Recognition of a streptococcal acyltransferase by a small protein

The site considered here, on an acyl-CoA N-acyltransferase from Streptococcus, poses a problem of mixed chemistry. Hydrophobic side chains lie among acidic ones, so a partner must cover nonpolar surface while compensating any polar group it takes out of water.

Target sequence: MTNDNVLIEEARAEDAEAIINLMNQVAQETSFISEVEVFKKASLEQLQFLLASQTESVLELCLVVKVNQKLIGLLNISNSQLEETAHIGDLFIIVSEAYQGYGLGQDLIELALDWIREMGLLKKIELQVQVRNQKAIHIYEKFGFRIEGKRKLAVKTKDGEFQDVYLMGKILED

Starting minibinder, 71 residues: MKRRKRIGIVTVPADLDIDDDDEEALIENAKAKVFDEDGNEIEDESTERLLRILFRIFRRFRRPRKRERRQ

Co-folded model of the target and the binder:
Amino acid sequence: MTNDNVLIEEARAEDAEAIINLMNQVAQETSFISEVEVFKKASLEQLQFLLASQTESVLELCLVVKVNQKLIGLLNISNSQLEETAHIGDLFIIVSEAYQGYGLGQDLIELALDWIREMGLLKKIELQVQVRNQKAIHIYEKFGFRIEGKRKLAVKTKDGEFQDVYLMGKILED
Amino acid sequence: MKRRKRIGIVTVPADLDIDDDDEEALIENAKAKVFDEDGNEIEDESTERLLRILFRIFRRFRRPRKRERRQ
Repeated sequence: MTNDNVLIEEARAEDAEAIINLMNQVAQETSFISEVEVFKKASLEQLQFLLASQTESVLELCLVVKVNQKLIGLLNISNSQLEETAHIGDLFIIVSEAYQGYGLGQDLIELALDWIREMGLLKKIELQVQVRNQKAIHIYEKFGFRIEGKRKLAVKTKDGEFQDVYLMGKILED
Repeated sequence: MKRRKRIGIVTVPADLDIDDDDEEALIENAKAKVFDEDGNEIEDESTERLLRILFRIFRRFRRPRKRERRQ
């Protein structure tokens, strides 16, 4: 007899391969996924190192959602760790298609913002989102993100088309 | 500075026949645990948001088969 489990936890180095697989799966399901941060650095060893360092950070966070040990969602906040920009977190979210449309991405943002408020160190969260992804933009605006700029021809999709990307930011006050 | 981490799990026995829409029945029959950074179980109500999110995800896990077949 096997119980059903849902787990939210910080990612560890041993999650790196599953995270790469999730990102590849989601990229095949949609053209809207941002490839900027994690995919650009996606050697297994580099991701393992990143995850291990994030578990010790007061500025960075990586949350994973597992359903019966299967990774179905991820939220990552990364940080430059440069004095001039260490007050800024960079947000990245992916959710498996089977679980999209049910508010999981919004749930993860709420958890991350709670953690950020408890730490009290970051002043700003930034993200990038393709201009054509109006649903994601609407969600981010509900959480207080505002468009700060547009990067033209920022990504080339698998079909060879170029897409613009919005830069969005949320000022953290309190 | 002390880093706060909240990790949570919801477990439901596989043989329970509970209406997926009945959140209170799920809460009463599920085992939900939240842990601190050191692995100690937390009973602090400040973790309520995590538990509610875990239950929402659990309900979606039990429901996706109905929704997928309609499409």

Every structure and outcome below is computed, and none is a laboratory measurement. Each round mutates the working design, the best so far, and is judged against it. At first this is the starting binder, which has no reliable placement on the target.

Round 1 makes V10H in the binder's first strand, and is predicted to impair binding. Neither version is placed with confidence, so contacts cannot explain the difference. Valine stays.

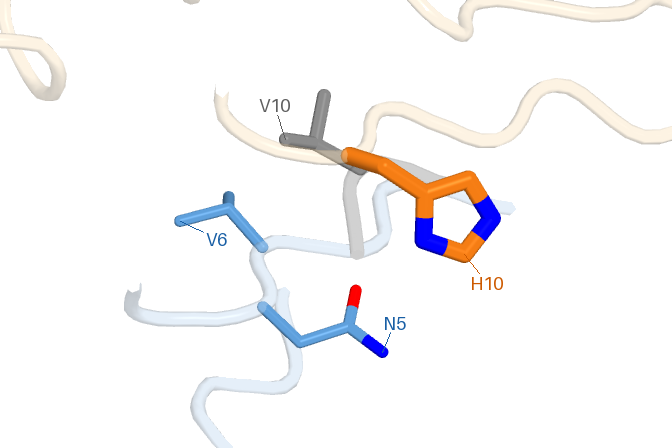
V10H near target N5 and V6, with the old side chain in gray, the new one in orange and target residues in blue. The close-ups each come from a single predicted structure, whose polar contacts are dashed; a bond that most other predictions lack is treated as absent in the text.

Round 2 tries V12N farther along that strand, and the predicted effect is negative. Again there is no dependable arrangement to interpret, and the mutation is dropped.

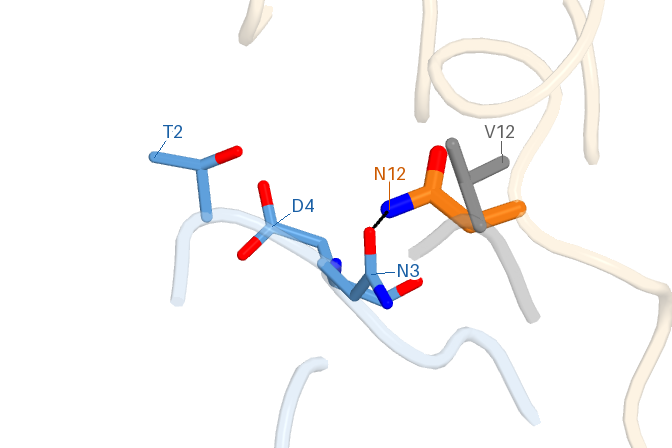
V12N beside target T2, N3 and D4.

Round 3 puts V12L at the same position, leaving predicted binding about unchanged. The binder's L12 forms a main-chain hydrogen bond with target D4, where valine had no settled position, but this brings no clear advantage. The starting sequence remains the working design.

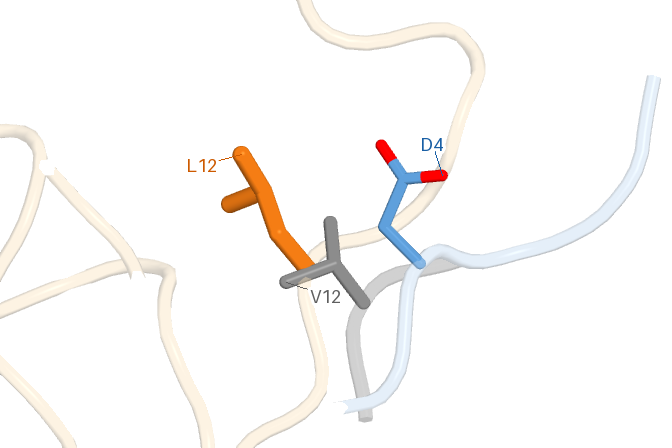
V12L next to target D4.

Round 4 introduces R4L in the binder's N-terminal loop, and predicted binding is improved. The previously unplaced residue now lies against target E118 and M119, while its backbone hydrogen-bonds to target W115. Leucine may help seat the loop by covering the methionine and the aliphatic part of the glutamate. R4L is carried forward.

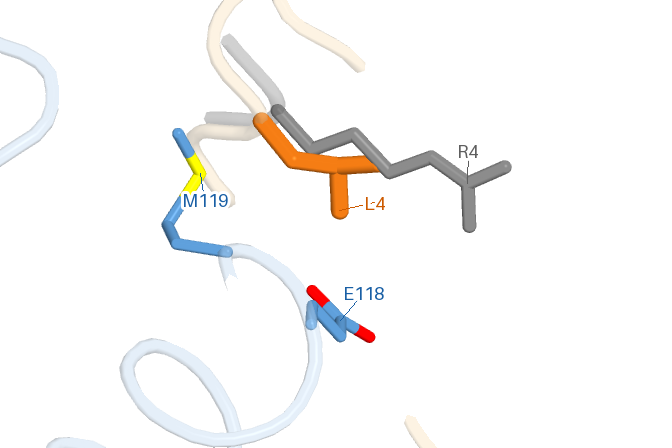
R4L with target E118 and M119.

Round 5 makes I9Y in the strand, and the predicted effect is strongly positive. Isoleucine touched target N5 and L7, whereas tyrosine rests on L7 alone. Elsewhere, binder T11 gains a hydrogen bond to target N5, and binder R62 a salt bridge with target D4. The benefit may therefore come from better seating of the whole binder. I9Y joins the working design.

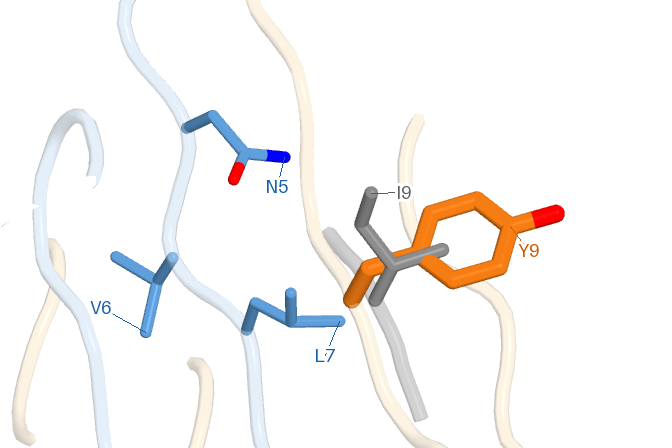
I9Y alongside target N5, V6 and L7.

Round 6 tests R3K in the N-terminal loop, and predicted binding is greatly reduced. Arginine formed a salt bridge with target E10, hydrogen-bonded to the backbone of Q54, T55, S57 and E60, and lay against T55, S57 and V58. Lysine keeps only a contact with S57. Charge alone seems insufficient, probably because an amine cannot reproduce the flat guanidinium group's spread of hydrogen-bond donors. Arginine is retained.

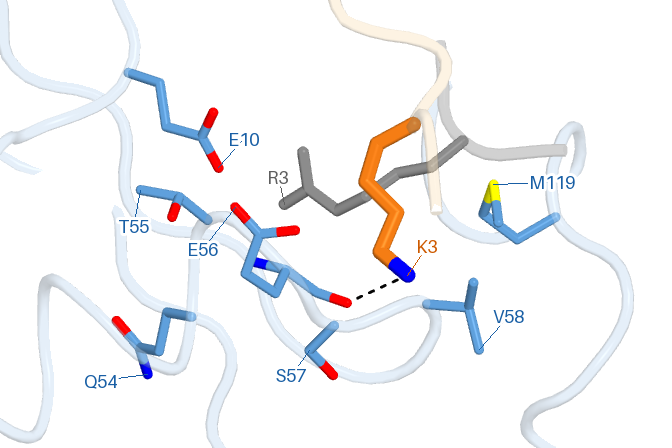
R3K among target E10, Q54, T55, S57 and V58.

Round 7 combines G8A+V10I+R60F, and is predicted to improve binding. Binder positions 8 and 10 keep their main-chain pairing with target I8 and V6, and the larger I10 adds packing against V6. In the binder's second helix, F60 gives up arginine's hydrogen bonds to target Y102 and the A98 backbone, and lies against A98, Y99 and Y102, a plausible setting for an aromatic ring. Binder M1 reaches target M119 and binder K5 pairs with target E56, while binder I57 leaves target V65. No single mutation can be credited, and all three are kept.

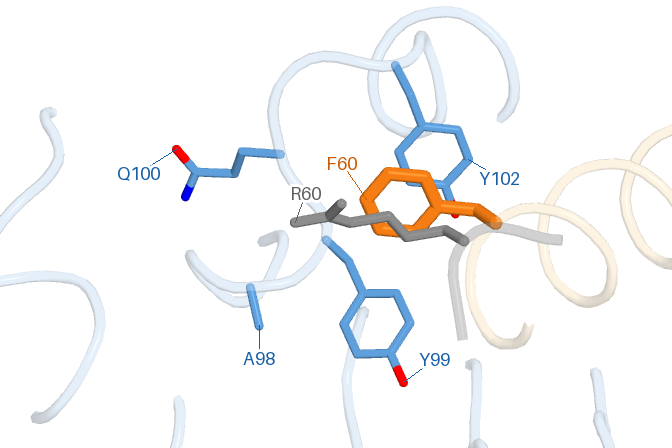
R60F beside target A98, Y99, Q100 and Y102.

Round 8 applies L50I+F60L+F61N to that helix, and the predicted effect is roughly neutral. Binder I50 only grazes target I8 and L111, which leucine covered. L60 keeps the target's Y99 and Y102 but loses A98, and N61 keeps the target's V67 but loses D4. A new hydrogen bond from binder K5 to the backbone of target T55 may offset the thinner packing. The set is not adopted.

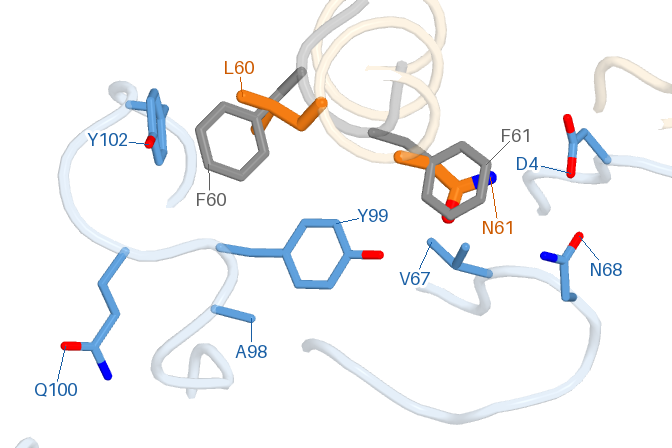
F61N and F60L with target D4, V67, A98, Y99 and Y102.

Round 9 returns to V12L, and predicted binding is essentially unchanged. Either residue makes the main-chain hydrogen bond with target D4, suggesting that both aliphatic side chains support the pairing. Binder F58 gains contact with D4 as binder M1 loses target M119. Valine remains.

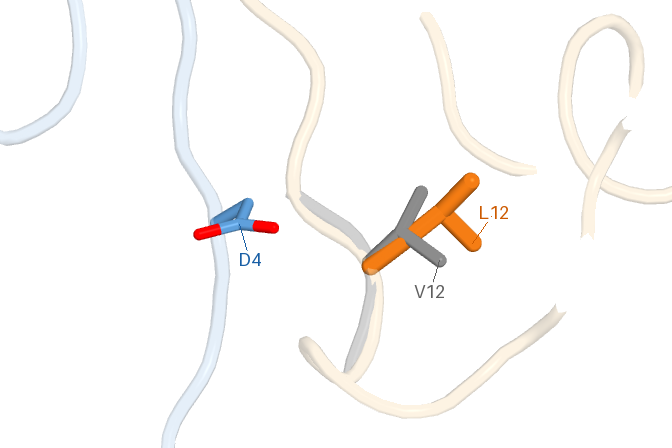
V12L beside target D4.

Round 10 places M1E at the binder's N terminus, with little predicted effect. Methionine touched target V58, M119 and L121, while glutamate finds no lasting partner. Those terminal contacts apparently contribute little. The working design keeps methionine.

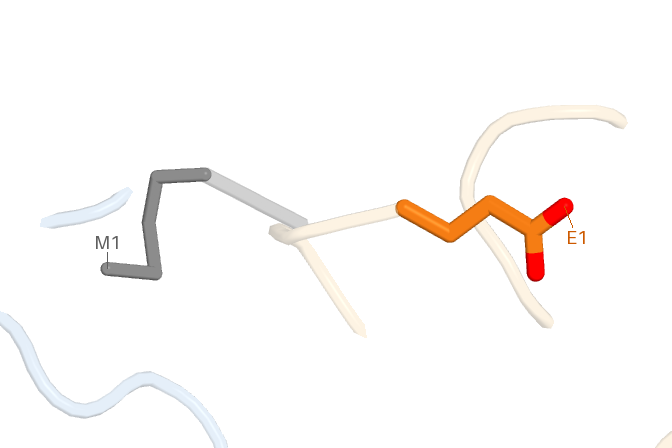
M1E, with the old binder laid onto the new pose and no target residue near enough to draw.

Round 11 makes F61W in the second helix, and is predicted to impair binding severely. Tryptophan retains phenylalanine's contacts with target D4 and V67 and adds Y99. Farther away, however, binder R3 loses target V58, binder K5 its salt bridge with target E56, and binder I7 its contact with target L7. The larger ring may shift the binder enough to outweigh any local gain. The mutation is discarded.

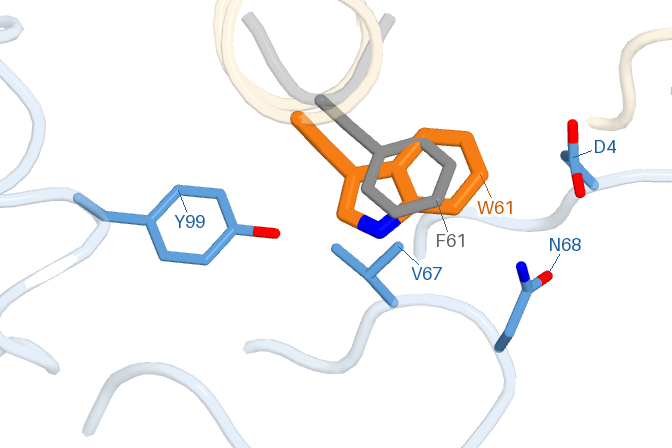
F61W among target D4, V67, N68 and Y99.

Round 12 introduces A14D in the loop after the strand, and the predicted effect is strongly negative. Aspartate still touches target N3, but alanine's main-chain hydrogen bond with target T2 disappears, along with the same distant contacts lost in round 11. A carboxylate may be costly to accommodate so near target D4. Alanine stays.

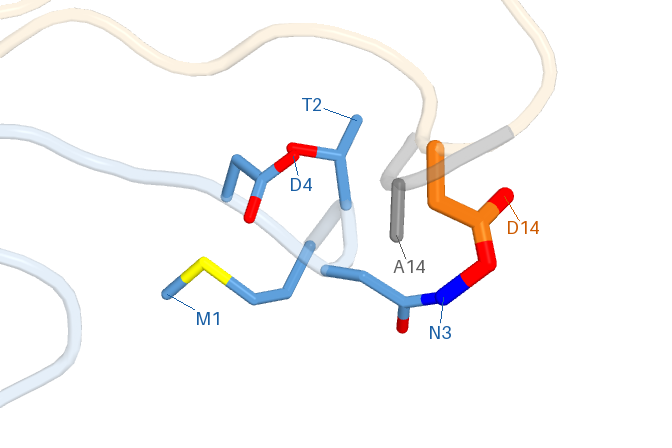
A14D near target M1, T2, N3 and D4.

Round 13 revisits V12N, and predicted binding is sharply reduced. The main-chain bond to target D4 is lost, and asparagine only brushes target N3. Binder I10 and T11 also lose their hydrogen bonds to target N5. Asparagine favors strand geometry less than valine or leucine does, so this end of the pairing plausibly frays. Valine is kept.

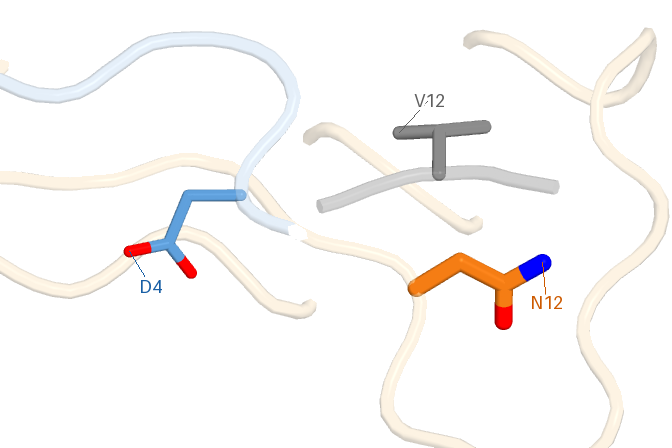
V12N next to target D4.

Round 14 tries V12Y, which is predicted to impair binding greatly. The pairing with target D4 gives way to a binder with no reliable placement. Tyrosine generally suits strands, so its bulk may be the difficulty, though no contacts are available to confirm this. The working design stands.

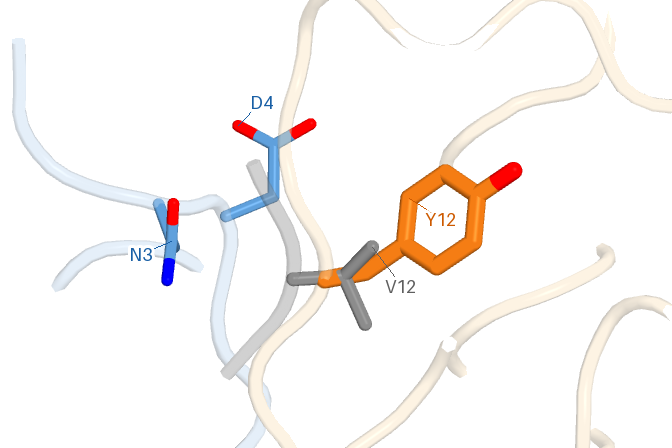
V12Y with target N3 and D4.

Round 15 combines I7L+L54F+R56A, and the predicted effect is large and negative. Previously, binder I7 lay against target L7, and binder L54 against target V6 and I8. Binder R56 formed a salt bridge with target D107 and both touched Y102 and hydrogen-bonded to its backbone. The mutant cannot be placed confidently. Crowding at position 54 and loss of the arginine are both plausible causes, but cannot be separated from the change at position 7. None is kept.

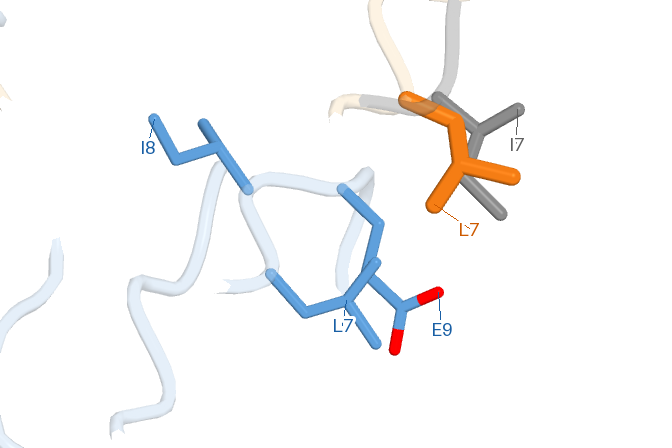
The binder's I7L alongside target L7, I8 and E9.

Round 16 makes R49L in the second helix, and predicted binding is improved. Leucine keeps arginine's packing against target E110, L111 and D114 while giving up the salt bridges to both acids. Binder R6 now pairs with D114 and rests on target W115. Leucine may suit the nonpolar surface around L111 better, with other arginines compensating the charges. R49L is carried forward.

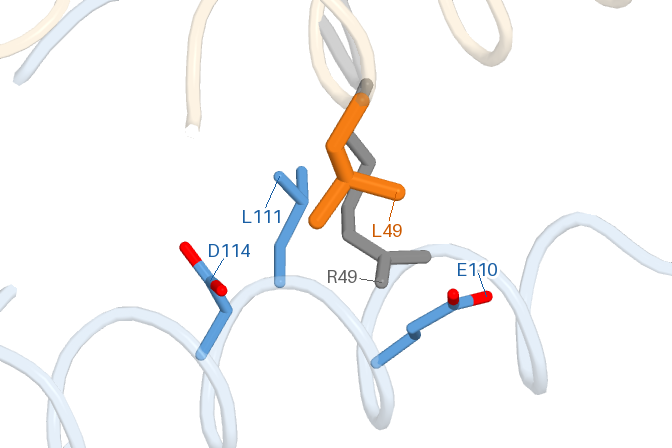
R49L against target E110, L111 and D114.

Round 17 tests F61Y, and predicted binding is about unchanged. The ring still touches target D4 and V67, and tyrosine adds a hydrogen bond to target N68. Meanwhile binder L4 loses its hydrogen bond to target W115 and its contact with M119, which may cancel the gain. Phenylalanine remains.

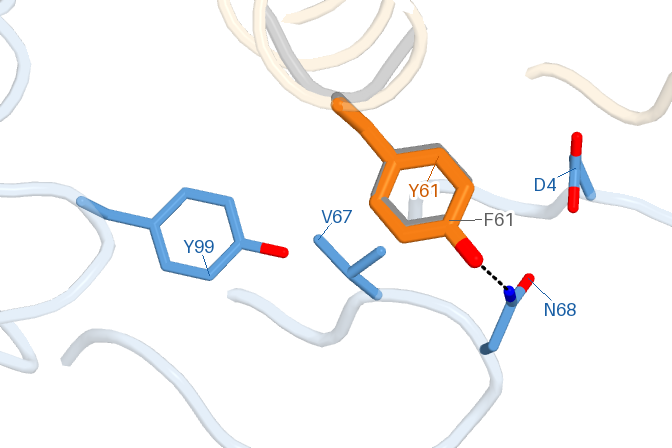
F61Y among target D4, V67, N68 and Y99.

Round 18 applies R3K+L54G+F61Y, and is predicted to impair binding severely. Binder K3 holds none of arginine's contacts, and neighboring L4 loses target W115, E118 and M119. Binder G54 scarcely reaches target V6 and I8, which leucine covered, while Y61 again bonds to target N68. The earlier single mutations point to R3K more than F61Y, and the share of L54G is unknown. The set is rejected.

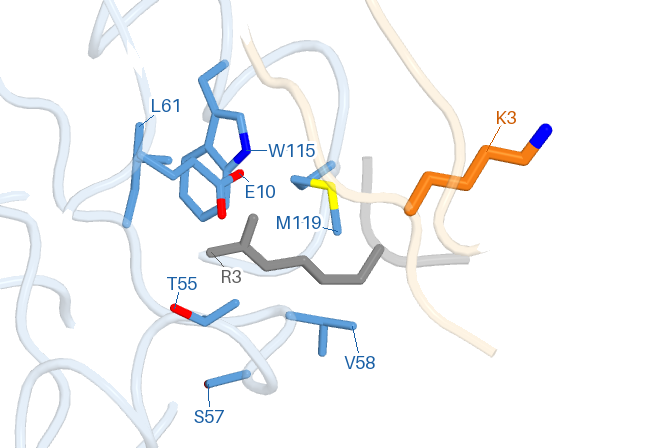
R3K with target E10, T55, S57, V58 and W115.

The best design overall comes from round 16 and carries R4L+G8A+I9Y+V10I+R49L+R60F. Its predicted binding is far better than that of the starting binder, and its interface is modelled with confidence.

Final sequence: MKRLKRIAYITVPADLDIDDDDEEALIENAKAKVFDEDGNEIEDESTELLLRILFRIFRFFRRPRKRERRQ

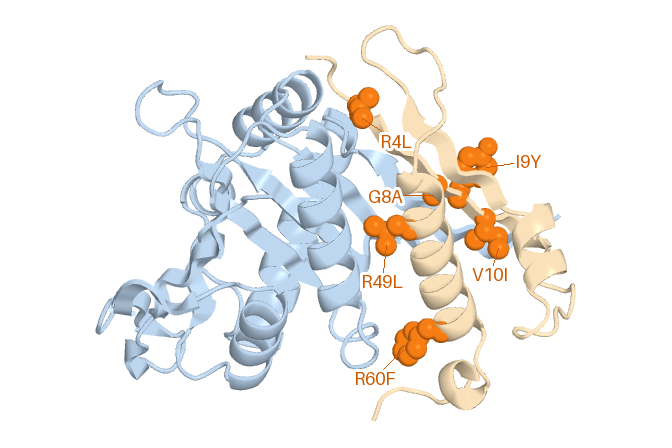
The final complex, with the target in pale blue, the binder in pale orange and side chains that differ from the start as orange spheres.

The predictions favor a binder that pairs its backbone with the target's N-terminal stretch, joining binder positions 8, 10, 12 and 14 to target I8, V6, D4 and T2. They prefer tyrosine at 9, aliphatic residues at 10 and 12, and alanine at 14. In the preceding loop they favor arginine at 3, engaging target E10 and nearby backbone, and leucine at 4 against target E118 and M119.

Along the binder's helix, the favored pattern is nonpolar side chains at 49, 53, 54 and 57 over target L111, I8, V6 and L104. Arginines at binder positions 6, 52, 56 and 62 meet the surrounding acids. Phenylalanine suits 60 and 61, although these positions and the N terminus tolerate some change. The predictions disfavor lysine at 3, histidine at 10, asparagine or tyrosine at 12, aspartate at 14 and tryptophan at 61. Replacing binder I7, L54 or R56 also looks risky, though that evidence comes only from combined mutations.